# Fitting a minibinder to phosphoribosylglycinamide formyltransferase

How does a small protein hold on to a surface that is part exposed backbone, part grease and part charge? That was the problem posed by this site on bacterial phosphoribosylglycinamide formyltransferase, an enzyme of purine synthesis, where a strand runs beside a helix bearing both nonpolar and charged side chains. All the structures and outcomes here were computed, and none was measured.

The target sequence: MRLGFLASYNGSSMRAIVHACNQGMLDAVPMVVISNRSGSSALSFAESCGLRTEIIHQTRYAPYASEDEAICATLKEAEVDVVVLSGYMRKLGQHTLLAYRDCILNVHPALLPKYGGKGMYGLHVHEAVIAAGETETGATIHLVDEEYDHGRILAQRALSVQPGDTPETLAERVKALEATLFVEVLQAWSRARDGGANGSSNGSSNGNTPRLQ

The starting binder, 69 residues long: MDFFQINFKEIDPDPDFYLVLHFPRPPKLPDGSEIYEVIAKHKKKNIWRFYRVKVKNGKILEAELTKEE

Here is the predicted structure of the unmutated complex.
């Protein structure tokens, strides 16, 4: 299973997944890390691990016709099977969404459908959870489609909001949960791909996913 | 957005296993039910269980352990 990553900042989920691959805990190969930010620590991390890196953003996509086409072509050239969003803050375009339909995963730091949608990212999610007096929060792994956080939910995991939690302390515990959950989901995904009910594919590059539709 | 939430205890009552991943296997059956693949992991051992789960109107009609590895 060949992984492609998109990250805007630290890429905390990407780091955990790459570590799991390197330790043989996840039967997958990181192929490329794409960022919309030249100075992101996600790119520095990827380079330190010997991974291919690409910087693609709204004004840096030559020789391709658009940012979307550059992302899509980069993923295809790297023979990516599954796309992982790790704190990626840009909306994916139609070329990428169609080419990787049902193969693009994101983690959201809440129990969706609660605390999703526009403006619900980073500390804003944890601020809202605490302000609402919630006793439980968690992380959600979902497919990515045309609408942010609206894709099919594949996995969730809860944790308790502790007395005296700040947005920062809660964010730290949820981030650790996100990492654990994403690695486990990809472990299950890889196993379902090899042993699923329709476990045959028309080729390794085209038979890259469990049939999730 | 119509999210089906699987009650894993209805599929497998073993407290040592927990739900990791679930997804539908299209197409829908002629009676309007859906087939889900469900994957669980053992809390302490490296053991995975796979289930075929038939669902209609948010209710589990059938569940079968198909693989353990």

At the outset, the binder's first strand paired with the backbone of target Leu154, while binder Val20, Leu21, Ile39 and Trp48 rested against the helix around target Ala188. Each variant was made from the best design so far, called the reference, and compared with it.

## 1. Leu21Tyr/Phe23Tyr/Glu37Lys

Binder Leu21 nestled among target Leu154, Ala188 and Trp189, Phe23 lay against target Ala192 and Leu212, and Glu37 grazed that alanine.

These edits were predicted to destabilize the complex severely. Lys37 hydrogen-bonded to the target's Ala192 backbone, but Tyr21 lost target Leu154, Tyr23 lost both its partners, and the binder shifted, breaking the backbone pairing. Tyrosine may have been too bulky for leucine's place.

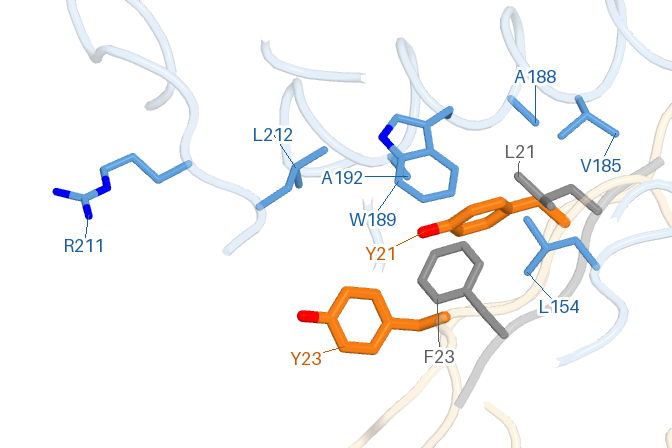
Leu21Tyr/Phe23Tyr near target Leu154, Ala188 and Trp189, with old side chains gray, new ones orange and target residues blue. Here and below, any dashes link polar atoms that lie close in one sampled model; the text counts only contacts that most of the models share.

## 2. Asp2Phe/Phe23Tyr/His42Asn

Binder Asp2 and His42 had no steady partners, while Phe23 touched target Ala192 and Leu212.

The combination was predicted to be neutral and was set aside. Tyr23 moved to target Leu154, Phe2 only brushed the target, and Asn42 stayed clear. With Leu21 intact, tyrosine at 23 appeared tolerable.

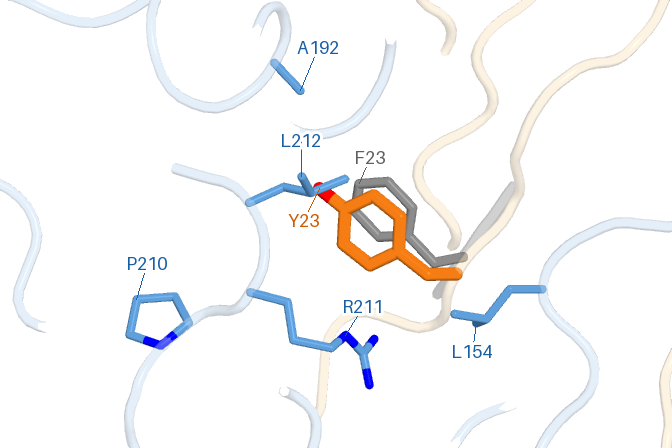
Phe23Tyr near target Leu154, Ala192 and Leu212.

## 3. His22Phe/Pro26Glu/Glu37Asn

Binder His22 supplied the backbone hydrogen bond to target Leu154. Pro26, in a loop, touched target Gln213, and Glu37 skimmed target Ala192.

The modelled interaction got stronger, and this variant became the reference. In a shifted pose, Phe22 kept the backbone bond, Asn37 met target Leu212, and Glu26 had no steady partner. Binder Phe3 gained target Leu154 and Ala155, so broader coverage of the target strand may have helped, though no single edit could be credited.

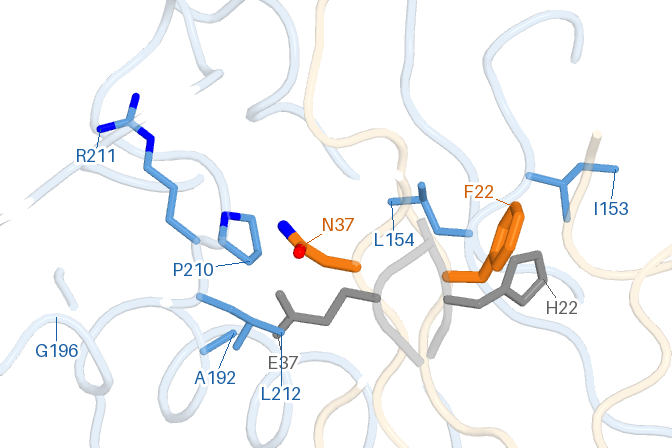
His22Phe/Glu37Asn near target Ile153, Leu154 and Leu212.

## 4. Leu19Gln/Arg25Gln/Tyr51Asn

All three binder residues were peripheral: Leu19 just reached target Arg157, and Arg25 and Tyr51 just reached target Leu212.

This variant was expected to be a much weaker binder. It could not be placed reliably, and such faint contacts did not explain the loss. Perhaps Leu19 and Tyr51, both in strands, supported the binder's own fold.

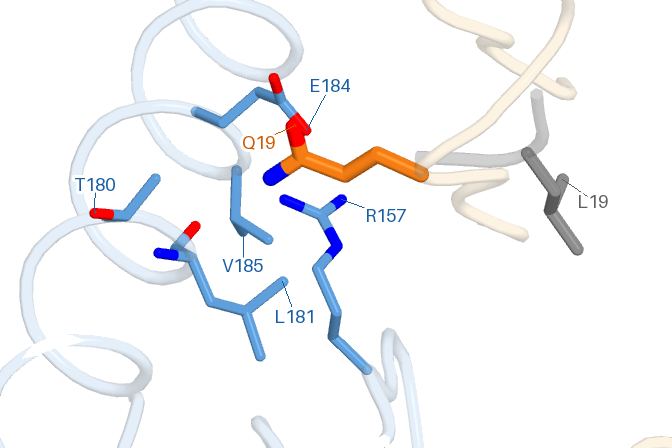
Leu19Gln near target Arg157 and Glu184, with the variant laid onto the earlier design's pose.

## 5. Leu21Phe/Phe22Tyr/Lys41Tyr

Binder Leu21 sat among target Leu154, Ala188 and Trp189, Phe22 paired with the Leu154 backbone, and Lys41 formed a salt bridge with target Glu184.

The edits were predicted to be strongly deleterious. Phe21 reached more of the target, but the binder moved, and both the backbone pairing and the salt bridge vanished. As in variant 1, a ring at 21 may have pried the strands apart.

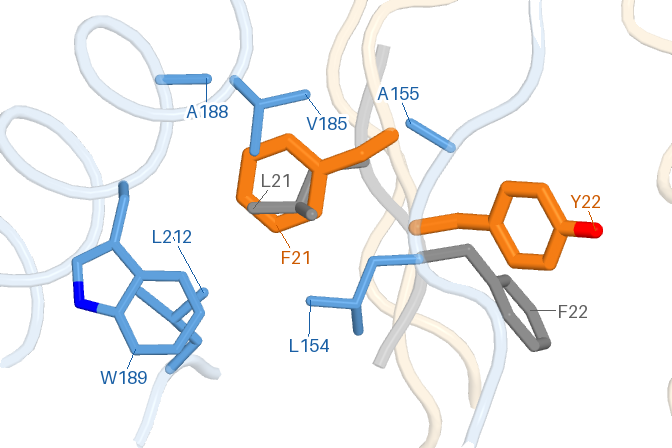
Leu21Phe/Phe22Tyr near target Leu154, Ala188 and Trp189.

## 6. Met1Val/Trp48Tyr/Glu69Arg

The backbone of binder Met1 hydrogen-bonded to target Arg152. Trp48 spanned target Gln187, Ala188 and Arg191, and Glu69 made a salt bridge with that last arginine.

The variant was predicted to bind worse. Val1 came away, Tyr48 no longer covered target Gln187, and binder Lys41 lost its salt bridge. Arg69 bonded to the target's Arg191 backbone but put like charges together. Both reduced coverage and poorer charge pairing plausibly contributed.

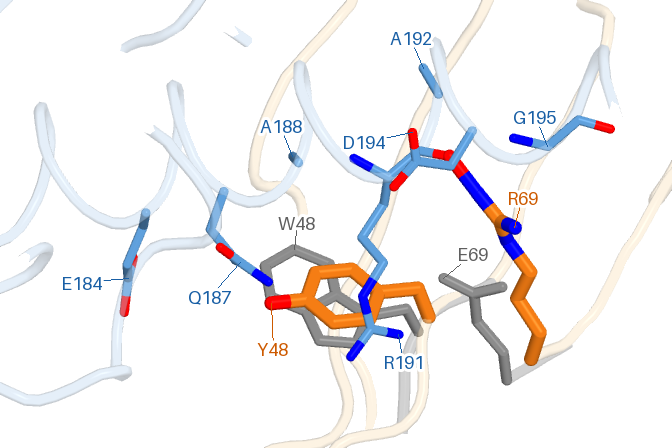
Trp48Tyr/Glu69Arg near target Gln187, Ala188 and Arg191.

## 7. Phe3Tyr/Phe23Ala/Glu26Arg

Binder Phe3 lay along the target strand from Ile153 to Gln156, Phe23 now touched target Pro210, and Glu26 was free.

Binding was predicted to be essentially unchanged, so the reference stayed. In a new pose, Tyr3 took over binder Phe4's contacts with target Pro113 and Ile153, and Ala23 touched little. Arg26 paired with target Asp102 but approached target Arg101. Gains and losses seemingly cancelled.

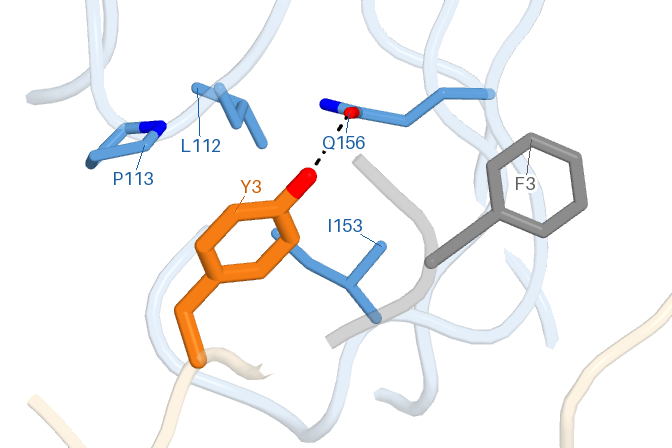
Phe3Tyr near target Pro113, Ile153 and Gln156, with the old binder laid onto the new pose.

## 8. Phe4His/Tyr18Ile/Tyr36Trp

Binder Phe4 covered target Pro113 and Ile153. Tyr18 lay against target Arg157 and hydrogen-bonded to target Glu184, while Tyr36 grazed target Arg152.

The modelled interaction got weaker. His4 only skimmed the nonpolar patch, Trp36 made no lasting contact, and Ile18, lacking a hydroxyl, gave up the hydrogen bond. Binder Lys41's salt bridge went too, so losing the hold on target Glu184 was one likely cost.

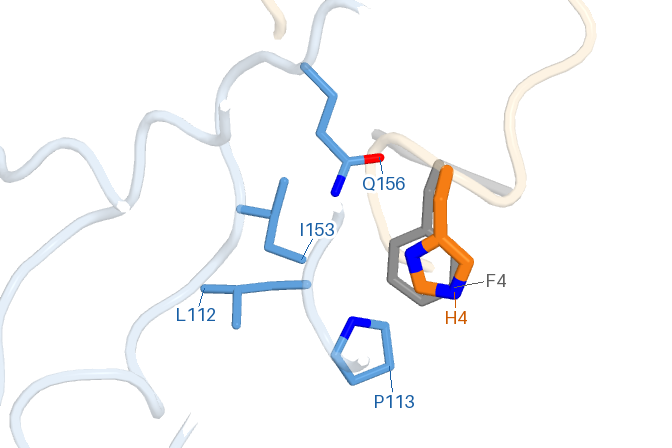
Phe4His near target Leu112, Pro113, Ile153 and Gln156.

## 9. Phe4Leu/Asn37Asp/Tyr51Phe

Binder Phe4 rested on target Pro113 and Ile153, Asn37 leaned on target Leu212, and Tyr51 lightly touched the same leucine.

Together the edits were predicted to be deleterious. Leu4 exchanged target Pro113 for Gln156, while Asp37 and Phe51 both left target Leu212. A charge at 37 may have suited that greasy neighbor less well than a neutral amide.

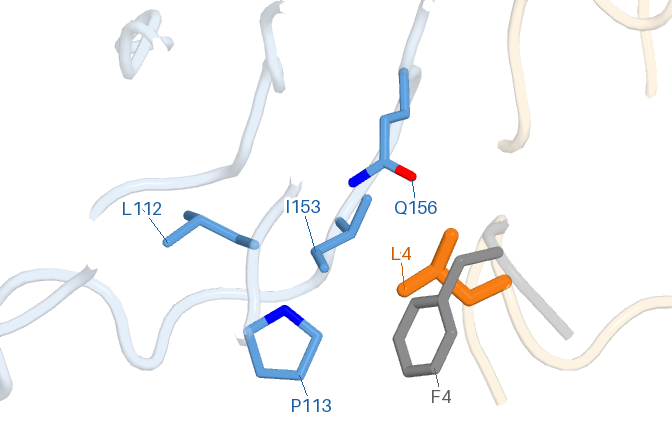
Phe4Leu near target Pro113, Ile153 and Gln156.

## 10. Phe3Trp/Trp48Met/Tyr51Phe

Binder Phe3 followed the target strand, Trp48 covered target Gln187, Ala188 and Arg191, and Tyr51 brushed target Leu212.

A much weaker binder was expected from these edits. Met48 kept the same helix partners, but Trp3 and Phe51 had none, and the shifted binder also lost its contacts through Met1 and Phe4. The larger ring at 3 may have dislodged the binder's N-terminal segment.

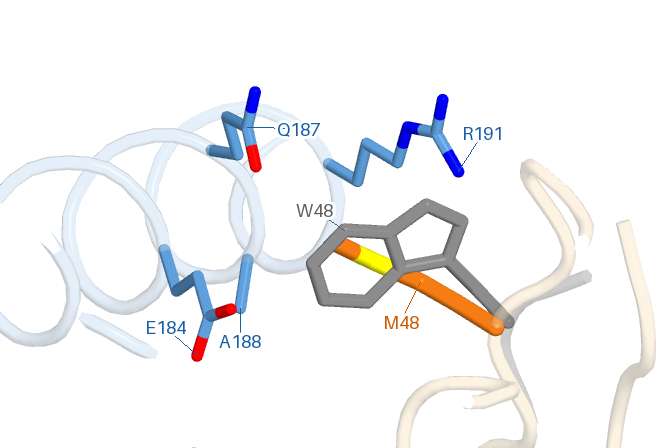
Trp48Met near target Gln187, Ala188 and Arg191.

## 11. Val20Thr/Arg25Tyr/Tyr51Leu

Binder Val20, in the first strand, pressed against target Glu184, while Arg25 and Tyr51 lay at the fringe near target Leu212.

The variant was predicted to bind far worse, and no trustworthy pose emerged. Threonine matches valine in shape, but its hydroxyl could be costly to bury. Positions 25 and 51 also changed, as in variant 4, so the cause stayed uncertain.

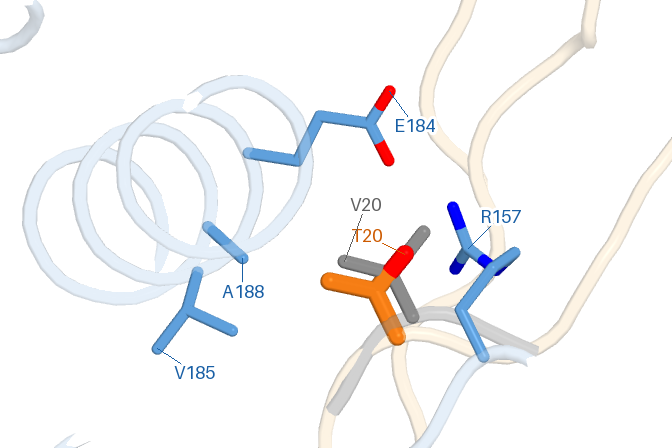
Val20Thr near target Glu184, Val185 and Ala188.

## 12. Phe23Tyr/Tyr36Trp/Glu69Trp

Binder Phe23 touched target Pro210, Tyr36 had marginal contact with target Arg152, and Glu69 was salt-bridged to target Arg191.

These edits were predicted to stabilize the complex, and all three entered the new reference. The pose shifted, Tyr23 settled against target Leu212 and hydrogen-bonded to the Gln213 backbone, and Trp69 lay against target Arg191, a partner well suited to an aromatic ring. Trp36 had no steady contact. Binder Leu19 also gained a backbone bond to target Arg157. Since Phe23Tyr had brought no gain in earlier combinations, any benefit from it probably depended on context.

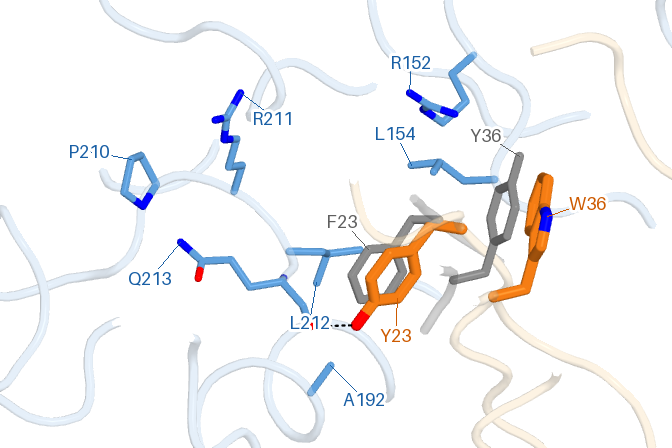
Phe23Tyr/Tyr36Trp near target Arg152, Leu212 and Gln213.

## 13. Leu19Asp/Phe22Leu/Pro24Glu

All three positions lay in the binder's first strand. Leu19 bonded through its backbone to target Arg157, Phe22 covered target Ile153 to Ala155 while pairing with Leu154, and Pro24 touched target Arg152.

The modelled interaction got far weaker, with no dependable placement. Acids near arginines might look attractive, but aspartate favors strands poorly, and these edits may have undermined the segment that docks.

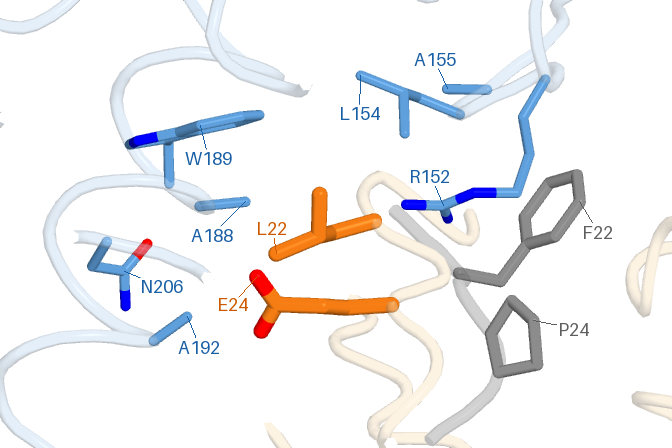
Phe22Leu/Pro24Glu near target Arg152, Leu154 and Ala155.

## 14. Asn37Leu/Ile39Thr/Trp69Tyr

Binder Asn37 now just reached target Gln213, Ile39 touched target Ala188, and Trp69 leaned on target Arg191.

The set was predicted to destabilize the complex. Thr39 and Tyr69 kept their partners, and Leu37 found target Pro210 and Leu212. However, the pose shifted, binder Leu21 and Tyr23 lost Leu212, and Tyr23's hydrogen bond broke. The new leucine may have competed for the same surface.

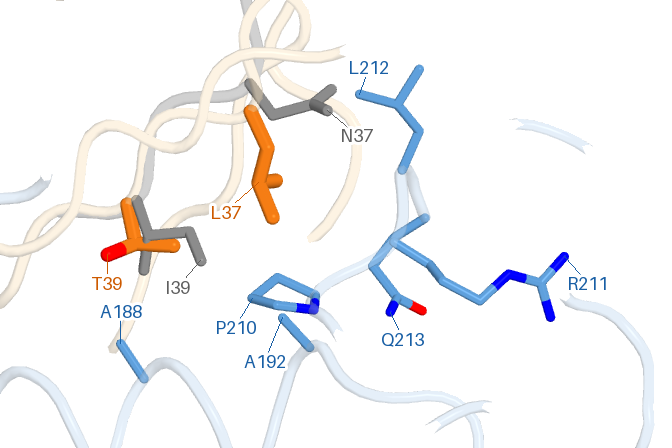
Asn37Leu/Ile39Thr near target Ala188, Pro210 and Leu212.

## 15. Phe3Arg/Val20Ile/Lys67Tyr

Binder Phe3 rested on target Ile153, Val20 met target Glu184 and Val185, and Lys67 skimmed target Gly195.

The predicted effect was strongly deleterious. Yet Arg3 kept Ile153 and bonded to the backbone of target His150 and Gly151, Ile20 kept both partners, and Tyr67 reached target Gly196. The contacts did not account for the drop, although crowding at 20 was conceivable.

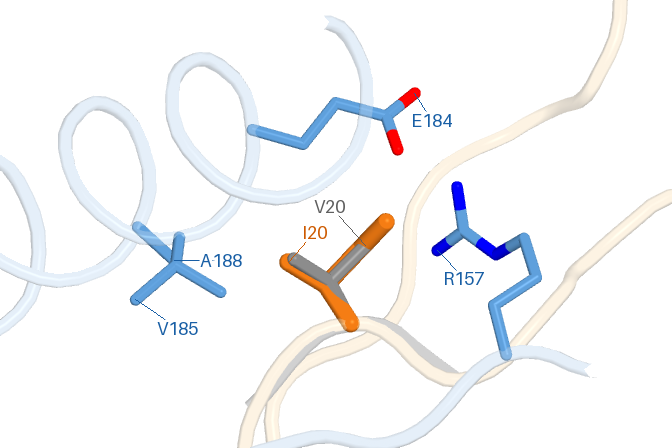
Val20Ile near target Glu184, Val185 and Ala188.

## 16. Glu26Lys/Lys67Gly/Trp69Tyr

Binder Glu26 by now formed a salt bridge with target Arg152, Lys67 grazed target Gly195, and Trp69 lay against target Arg191.

This variant was expected to be a weaker binder. Lys26 lost the bridge and sat near the like-charged target Arg101, Gly67 had no partner, and Tyr69 moved to target Gly196 and Ala197. Binder Tyr23 again lost its hydrogen bond, which may have compounded the charge reversal.

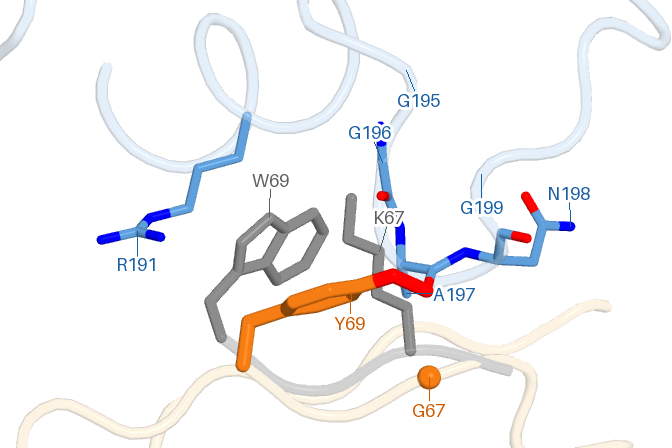
Trp69Tyr/Lys67Gly near target Arg191, Gly195 and Gly196.

## What this target wants

The best design was variant 12, carrying His22Phe/Phe23Tyr/Pro26Glu/Tyr36Trp/Glu37Asn/Glu69Trp. It was predicted to bind far better than the start, with a confidently modelled interface.

Its sequence: MDFFQINFKEIDPDPDFYLVLFYPREPKLPDGSEIWNVIAKHKKKNIWRFYRVKVKNGKILEAELTKEW

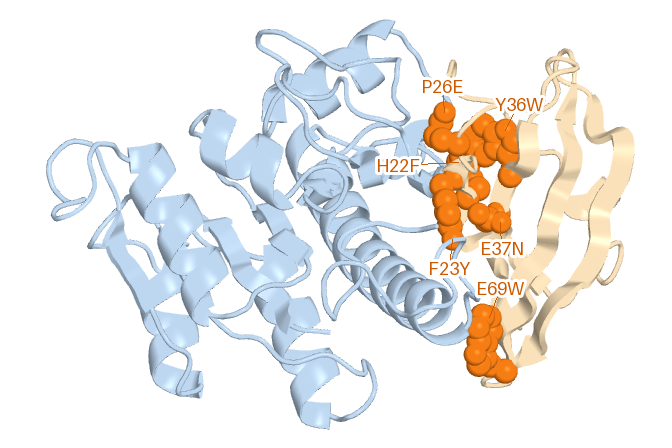
The final complex, with the target pale blue, the binder pale orange and side chains that differ from the start as orange spheres.

Because edits always came in groups, each preference was an inference. The predictions favored a binder strand whose backbone at 19 and 22 bonded to target Arg157 and Leu154, with valine at 20, leucine at 21 and phenylalanine at 22 supplying a close nonpolar fit. Tyrosines at binder positions 18 and 23 flanked this stretch, hydrogen-bonding to target Glu184 and the Gln213 backbone.

Against the target helix, the predictions favored binder Ile39 beside Ala188 and tryptophans at 48 and 69 beside Arg191. Across the target strand, binder Phe3 covered Ile153, and binder Pro24 and Glu26 met Arg152.

They disfavored combinations that put a ring at binder position 21, a polar residue at 19, or any tested substitute at 20 or 51. Above all, they favored preserving the strand pairing, since new side-chain contacts never made up for its loss.